# Editing a nanobody against RimM

The target is ribosome maturation factor RimM from Desulfobulbales.

Target sequence: MAPQYPYPAEKFSLVGRVTKSHGLKGEIKVLPLQGDTEEFINYGRVALVATDGRMTELLDIVRWRAQGRQVILKLATIDNKSEADLTAGMGVLCNRHDLPVAAENSSGRELVGLEMLTVDNKVVGIIEAVSHTGAHPIMIVRDNGEEFLIPLVDDIIVDRQGSRLIIDPPPGLLDINRA

Starting nanobody, numbered sequentially along the chain: QVQLQESGGGLVQAGGSLRLSCAASGGKFVIAAMAWFRQAPGKAREFAAGINLLLDTTDYEDSVKGRFTISRDNAKNTMYLQMNSLKPEDTAVYYCAALLTYTEPVQRNPEDYDYWGKGTQVTVSS

Co-folded model of the target and the binder:
């Protein structure tokens, strides 16, 4: 199961997850939950939240850069590898006022963390992020080291059952949309 | 980690007022909620009032509603309890507690709180 983070959603929005530390000077790698690294230009400060609901104060983004589908951030007060290592697995929150209105209303953010299954109950994996870089949103689904790129379109989505998303993909989709 | 320091307790006549303060210091994480518990002699520690510091929502035990007001100042991590119309049954040691985990609603169970102050005595005379 992908981690869930308790936080006051009326004040914050979950925009990423820390995957690991980077380097020796406190940088961290963050997977954006919408898959769009350029949205980080709009956030001046972010907080980190643990799965048990403890969170930091909002921390200034000192610098950021894209690296593939992830971003590398340097946050104020996180200055060395030991401090950065403690952030792995934490969620990244921004102030809701820093989101574009369209991103606030974007479907798909709530899907991150759900287990994806076919109508035949075949497990596809855990939805890690939703990318908005193409003509339509793409769910990035991870299963034991493999990635699957599944279009977020009504024709494929059958149902949502609690922590599970049920899909009915066209034949062959799961075989050819591997990352 | 987090240290909590109460102040403002003392002796007061029934009908009087006191203002308790709780200053928090230390820790890497924000304090998500704070509360006042009280313990009368021979009794268990019981919830009196609490505040969610992220949402500024409050909760009060029924026996103190309308008489006690919990608040925070602009200074980070300081909580107050204004106690008016005090009664002898309000006599207790008052403890400040802090919870780092965001939850809703305000938690009333002492076992849910992470850090505790040493307490301040409030004595209300007849």

All structures and outcomes here were predicted computationally, and none was measured in an assay.

## F29Y + L55I

The binder's Phe29, in CDR1, lay against target Arg54, Met55 and Thr56, while its Leu55, in CDR2, touched target Pro8, Glu10 and Lys11. Predicted affinity was essentially unchanged, so the starting design remained the current lead. Tyr29 kept the same partners and Ile55 lost only Lys11, suggesting that these conservative swaps were tolerated.

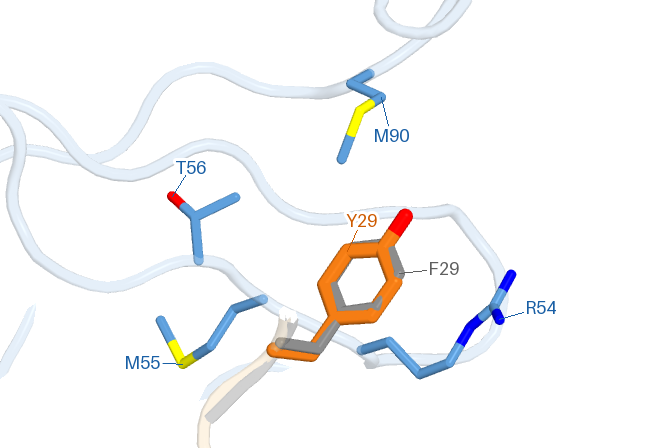
F29Y beside target Arg54, Met55 and Thr56, with the old side chain gray, the new one orange and target residues blue. Here and below, any dashes link polar atoms that lie close in one sampled model; only those that persist from model to model count as bonds in the text.

## L54Q + T101S + Y102R

Binder Leu54 touched target Pro8 and hydrogen-bonded through its backbone to Lys11. In CDR3, Thr101 bonded to the backbone of target Asp52, and Tyr102 covered target Pro6, Tyr7 and Pro8 while pairing backbones with Gly53. The predicted loss was large. The mutant could not be placed reliably, perhaps because polar replacements suited the prolines poorly.

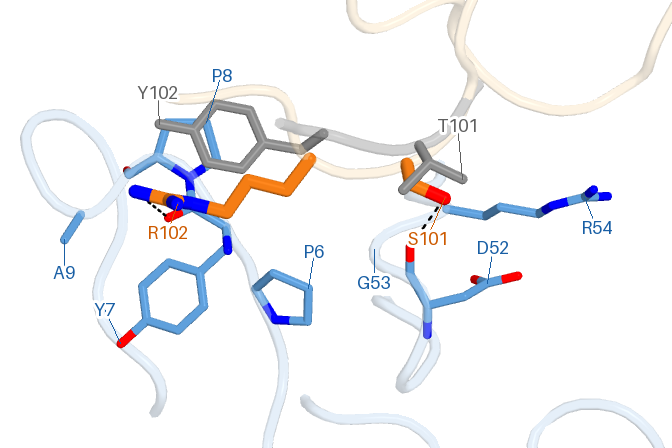
Y102R and T101S near target Pro6 to Ala9 and Asp52 to Arg54.

## F29Q + L55K

Polar residues replaced binder Phe29, against target Arg54 to Thr56, and binder Leu55, beside target Pro8. Predicted binding was far weaker. No dependable pose emerged, and lost hydrophobic packing at either site could be responsible.

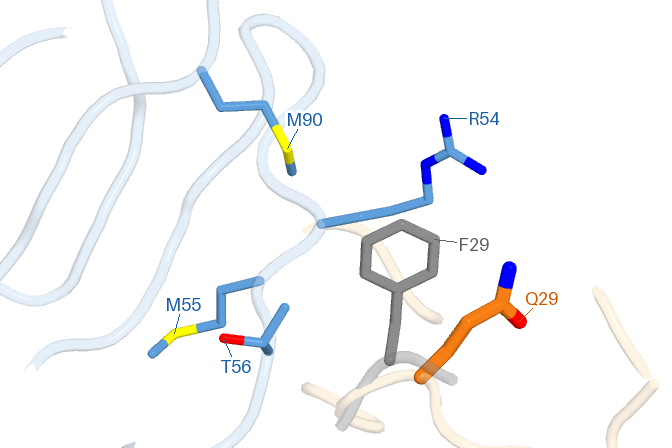
F29Q overlaid on the earlier pose, near target Arg54, Met55 and Thr56.

## F29V + L55V

The same binder residues, resting on target Arg54 to Thr56 and on Pro8, Glu10 and Lys11, both became valine. This was predicted to destabilize the complex severely. The pose was uncertain, but valine is short, so hydrophobicity without reach may have been insufficient.

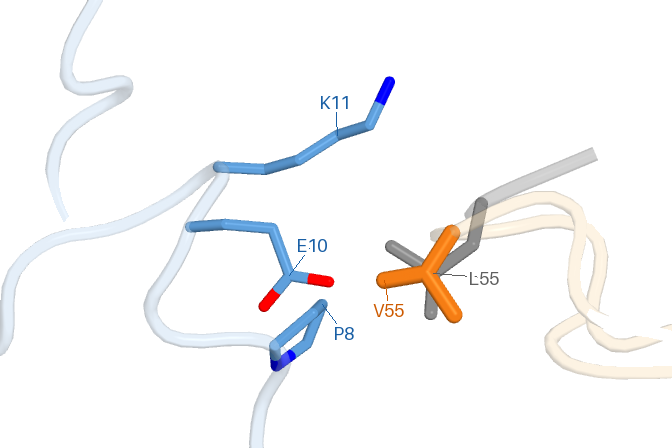
L55V beside target Pro8, Glu10 and Lys11.

## L54R + L55M

Both CDR2 leucines had packed against target Pro8. Predicted affinity fell steeply, and the model settled on no arrangement. Methionine stays hydrophobic, making a charge beside the proline the likelier problem, although arginine was not tested alone.

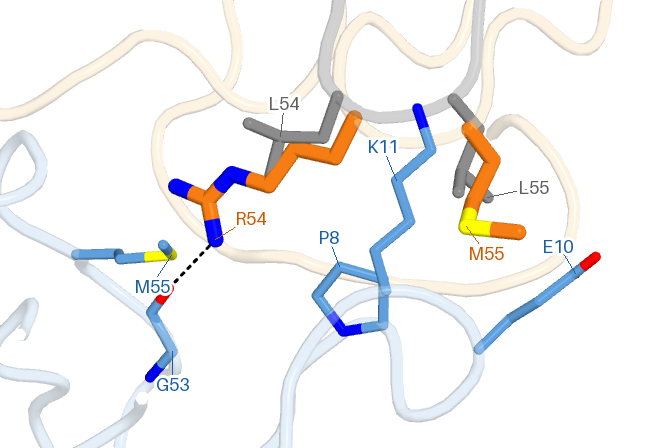
L54R and L55M near target Pro8, Glu10, Lys11 and Met55.

## V30P + Q107R

Binder Val30 touched target Met55 and Glu57 and formed a backbone-to-backbone hydrogen bond with Met55. Gln107, in CDR3, had no lasting contact. The predicted effect was strongly negative, with no trustworthy pose. Proline lacks an amide hydrogen and restricts the backbone, so it may have disrupted that pairing.

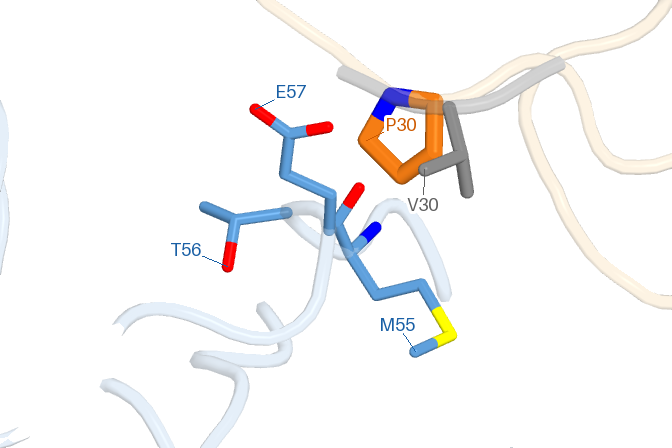
V30P overlaid on the earlier pose, near target Met55, Thr56 and Glu57.

## F29W + Q107R

Binder Phe29, on target Arg54 to Thr56, was enlarged, and the noncontacting Gln107 again became arginine. Predicted affinity was higher, and this mutant became the current lead. Trp29 kept target Arg54 and Met55 and reached Met90, while binder Val30 took over Thr56. Arg107 made no consistent contact, so the larger ring is the plausible, though unisolated, cause.

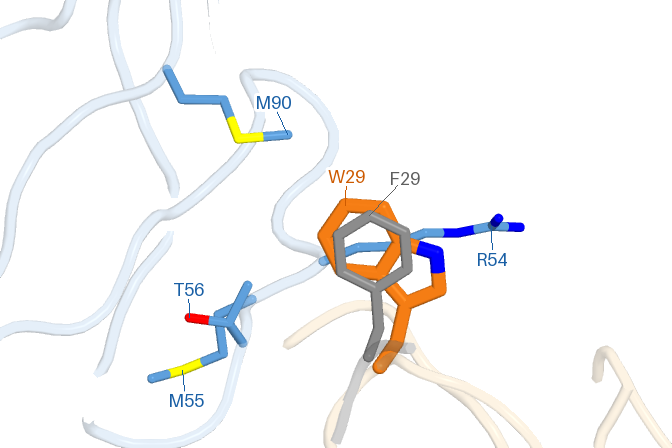
F29W among target Arg54, Met55, Thr56 and Met90.

## L54F + L55Y + L100E

In the current lead, binder Leu54 touched target Pro8 and Met55, Leu55 touched Pro8 and Glu10, and CDR3's Leu100 rested on Arg54. The edits were predicted to stabilize the complex and were carried forward.

Phe54 extended to target Phe12. Tyr55 added packing on target Lys11 and hydrogen bonds to the Ala9 and Glu10 backbone. Glu100 stayed against target Arg54, complementary in charge but without a modelled salt bridge. Binder Trp29 picked up target Thr56, while Thr101 lost its bond to Asp52. The aromatic rings probably filled the site better, though credit cannot be divided.

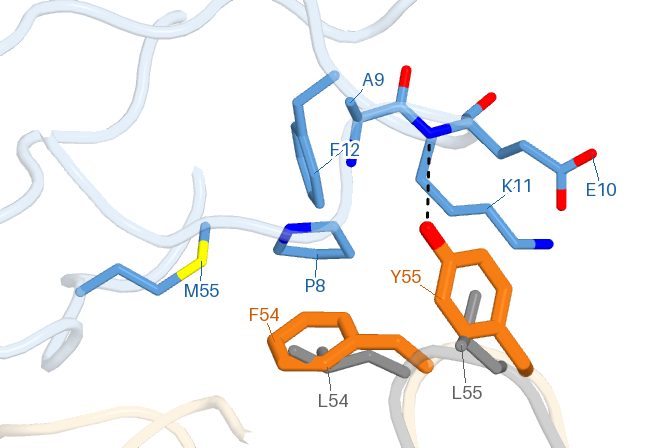
L55Y and L54F near target Pro8 to Phe12 and Met55, with the old binder overlaid on the new pose.

## K28H + W29K + Y55F

Binder Lys28 grazed target Thr56, Trp29 spanned target Arg54 to Thr56 and Met90, and Tyr55 bonded to the target backbone at Ala9 and Glu10. A large predicted loss followed. The binding geometry was unresolved, but removing either the tryptophan ring or the tyrosine hydroxyl could have been costly.

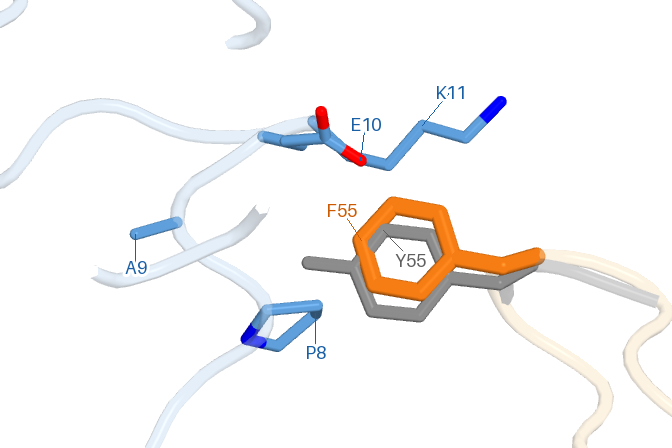
Y55F overlaid on the earlier pose, near target Pro8 to Lys11.

## Y55D + Y102K

Binder Tyr55 lay along target Pro8 to Lys11, and Tyr102 along Pro6 to Pro8. Predicted binding weakened greatly. Asp55, short and perhaps repelled by target Glu10, had no stable contact. Lys102 kept target Tyr7 and Pro8 but lost Pro6 and the Gly53 bond, and binder Phe54 left target Phe12.

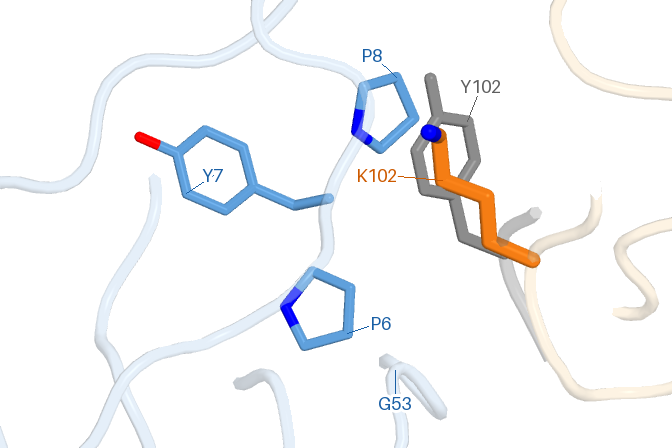
Y102K near target Pro6, Tyr7, Pro8 and Gly53.

## Y55K + T101I

Binder Tyr55 both packed and hydrogen-bonded around target Glu10, whereas Thr101 only brushed target Asp52 to Arg54. Predicted affinity was much lower. Lys55 formed a salt bridge with target Glu10, which apparently could not replace the tyrosine's contacts. Ile101 remained peripheral, and binder Tyr102 lost target Pro6 and its Gly53 bond.

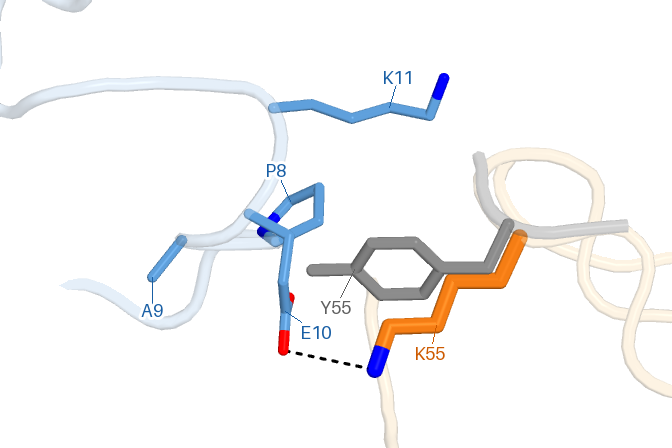
Y55K beside target Pro8 to Lys11.

## V30R + Y102L

Binder Val30 lined target Met55 to Glu57, and Tyr102 covered Pro6 to Pro8. The pair was predicted to destabilize the complex considerably. Arg30 kept valine's contacts and added a salt bridge to target Glu57, but Leu102 lost Pro6 and the Gly53 bond. Binder Phe54 and Tyr55 also shed contacts, hinting that Tyr102 helped seat CDR2.

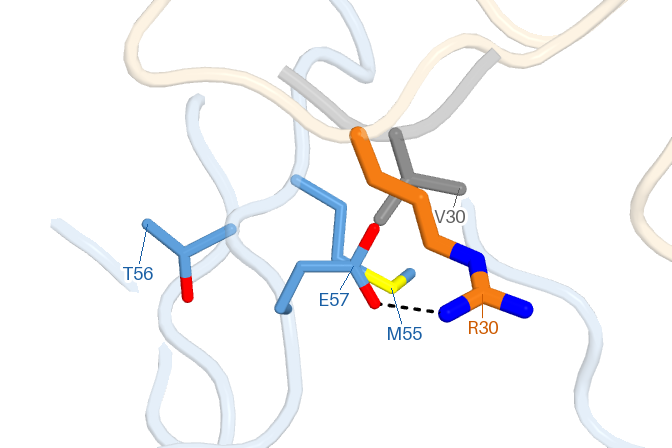
V30R beside target Met55, Thr56 and Glu57.

## L99R + T101K + D114G

Of these CDR3 residues, Leu99 and Asp114 had no persistent target contact, and Thr101 skimmed target Asp52 to Arg54. The result was a predicted gain, making this mutant the current lead. Lys101 packed against target Asp52 and Arg54, and binder Tyr102 added packing on Gly53. Lysine's length and charge may suit Asp52, though no salt bridge appeared. Arg99 and Gly114 stayed off the interface but could have acted indirectly.

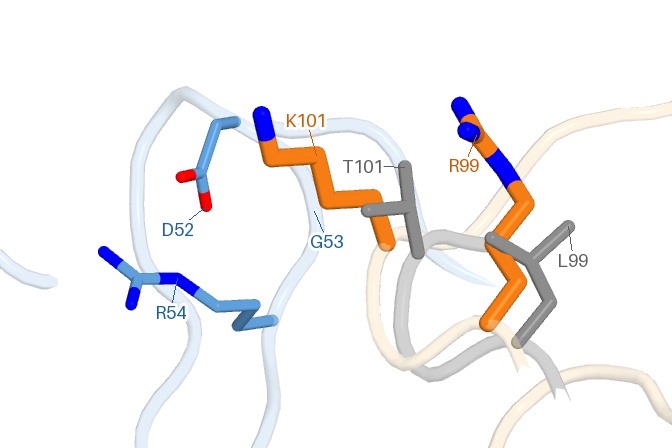
T101K and L99R near target Asp52, Gly53 and Arg54.

## W29Y + Y102T

Binder Trp29 reached from target Arg54 to Met90, and Tyr102 engaged Pro6 to Pro8 and Gly53. Predicted affinity dropped sharply, leaving no credible pose. Tyrosine at 29 had been tolerated in the first mutant, which points tentatively to the loss of Tyr102.

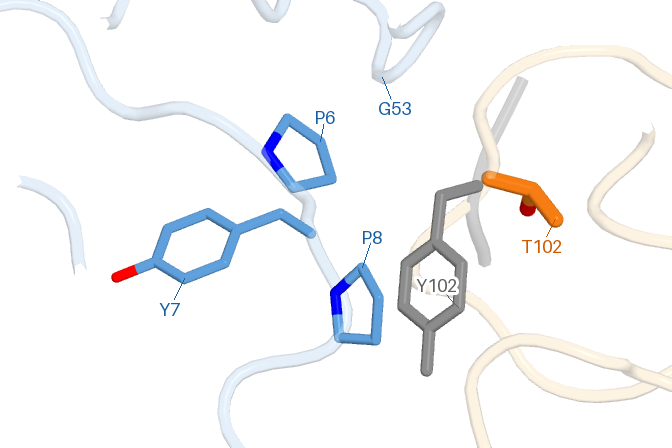
Y102T overlaid on the earlier pose, near target Pro6 to Pro8 and Gly53.

## W29F + V30F + Y55E

Binder Trp29 and Val30 flanked target Met55, and Tyr55 bonded to the Ala9 and Glu10 backbone. The predicted effect was heavily negative, and the binder's placement was unclear. Phenylalanine had served at 29 originally, so crowding at 30 or an acid facing target Glu10 seems more suspect.

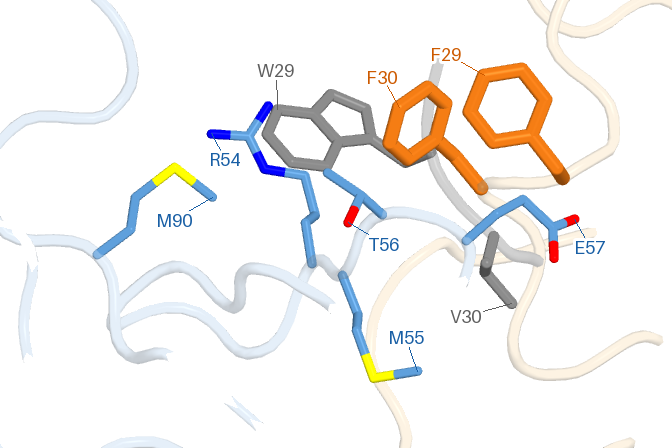
W29F and V30F overlaid on the earlier pose, near target Arg54 to Glu57 and Met90.

## E100R + Y102G

Binder Glu100 rested on target Arg54, and Tyr102 on Pro6 to Pro8 and Gly53. Binding was predicted to be much weaker. Without a reliable structure, repulsion between the arginines and removal of the ring both remain possible causes.

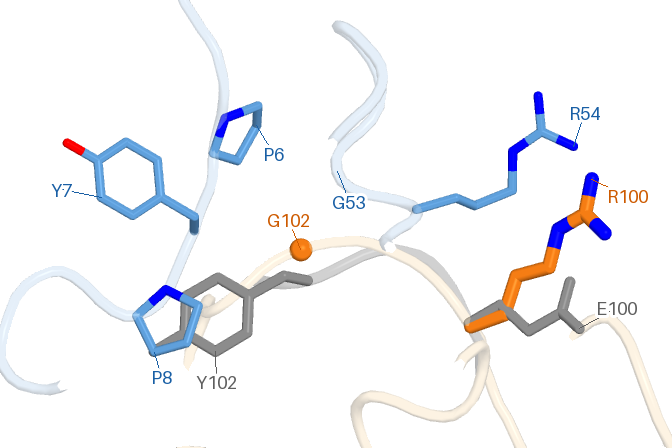
Y102G and E100R overlaid on the earlier pose, near target Pro6 to Pro8, Gly53 and Arg54.

## K28R + Y55D + Y102M

Binder Lys28 now grazed target Leu86, while Tyr55 and Tyr102 both packed on target Pro8. The mutant suffered a large predicted loss. Arg28 stayed marginal, Asp55 disengaged, Met102 retained only target Tyr7 and Pro8, and binder Lys101 lost target Arg54. Flexible methionine apparently could not reproduce the ring's fit.

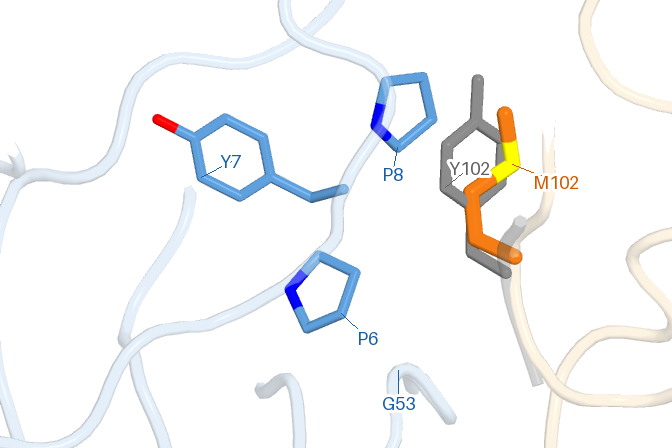
Y102M near target Pro6, Tyr7, Pro8 and Gly53.

## The final design

The best design combined F29W + Q107R, L54F + L55Y + L100E and L99R + T101K + D114G. Its predicted binding was far stronger than the starting nanobody's, and its interface was modelled with confidence.

Final sequence: QVQLQESGGGLVQAGGSLRLSCAASGGKWVIAAMAWFRQAPGKAREFAAGINLFYDTTDYEDSVKGRFTISRDNAKNTMYLQMNSLKPEDTAVYYCAAREKYTEPVRRNPEDYGYWGKGTQVTVSS

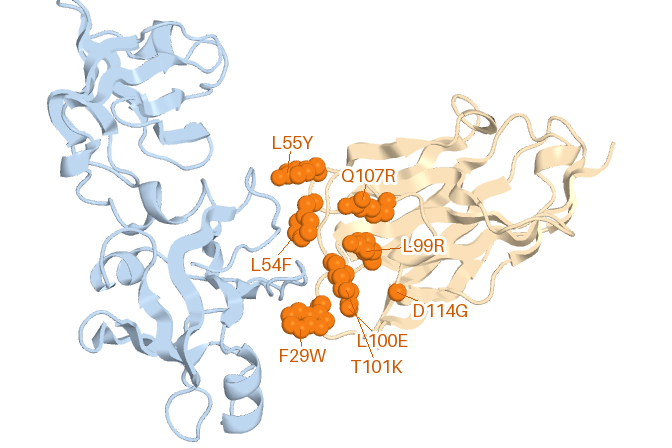
The final complex, with the target pale blue, the binder pale orange and changed side chains as orange spheres.

## What the predictions favor

The predictions favor aromatic side chains against two target loops, Pro6 to Lys11 and Asp52 to Glu57. At binder position 29 they favor tryptophan, reaching target Met90. At 54 they favor phenylalanine, reaching target Phe12, and at 55 tyrosine, which can also bond to the target backbone. Tyr102 links both loops, and every mutant replacing it fared much worse, although always alongside other edits.

Val30 supplies backbone pairing with target Met55, while Glu100 and Lys101 fit beside target Arg54 and Asp52, with their individual contributions unresolved. The predictions argue against proline at 30 and against small or charged residues at 29, 54, 55 and 102. New salt bridges did not rescue mutants that gave up an interface tyrosine.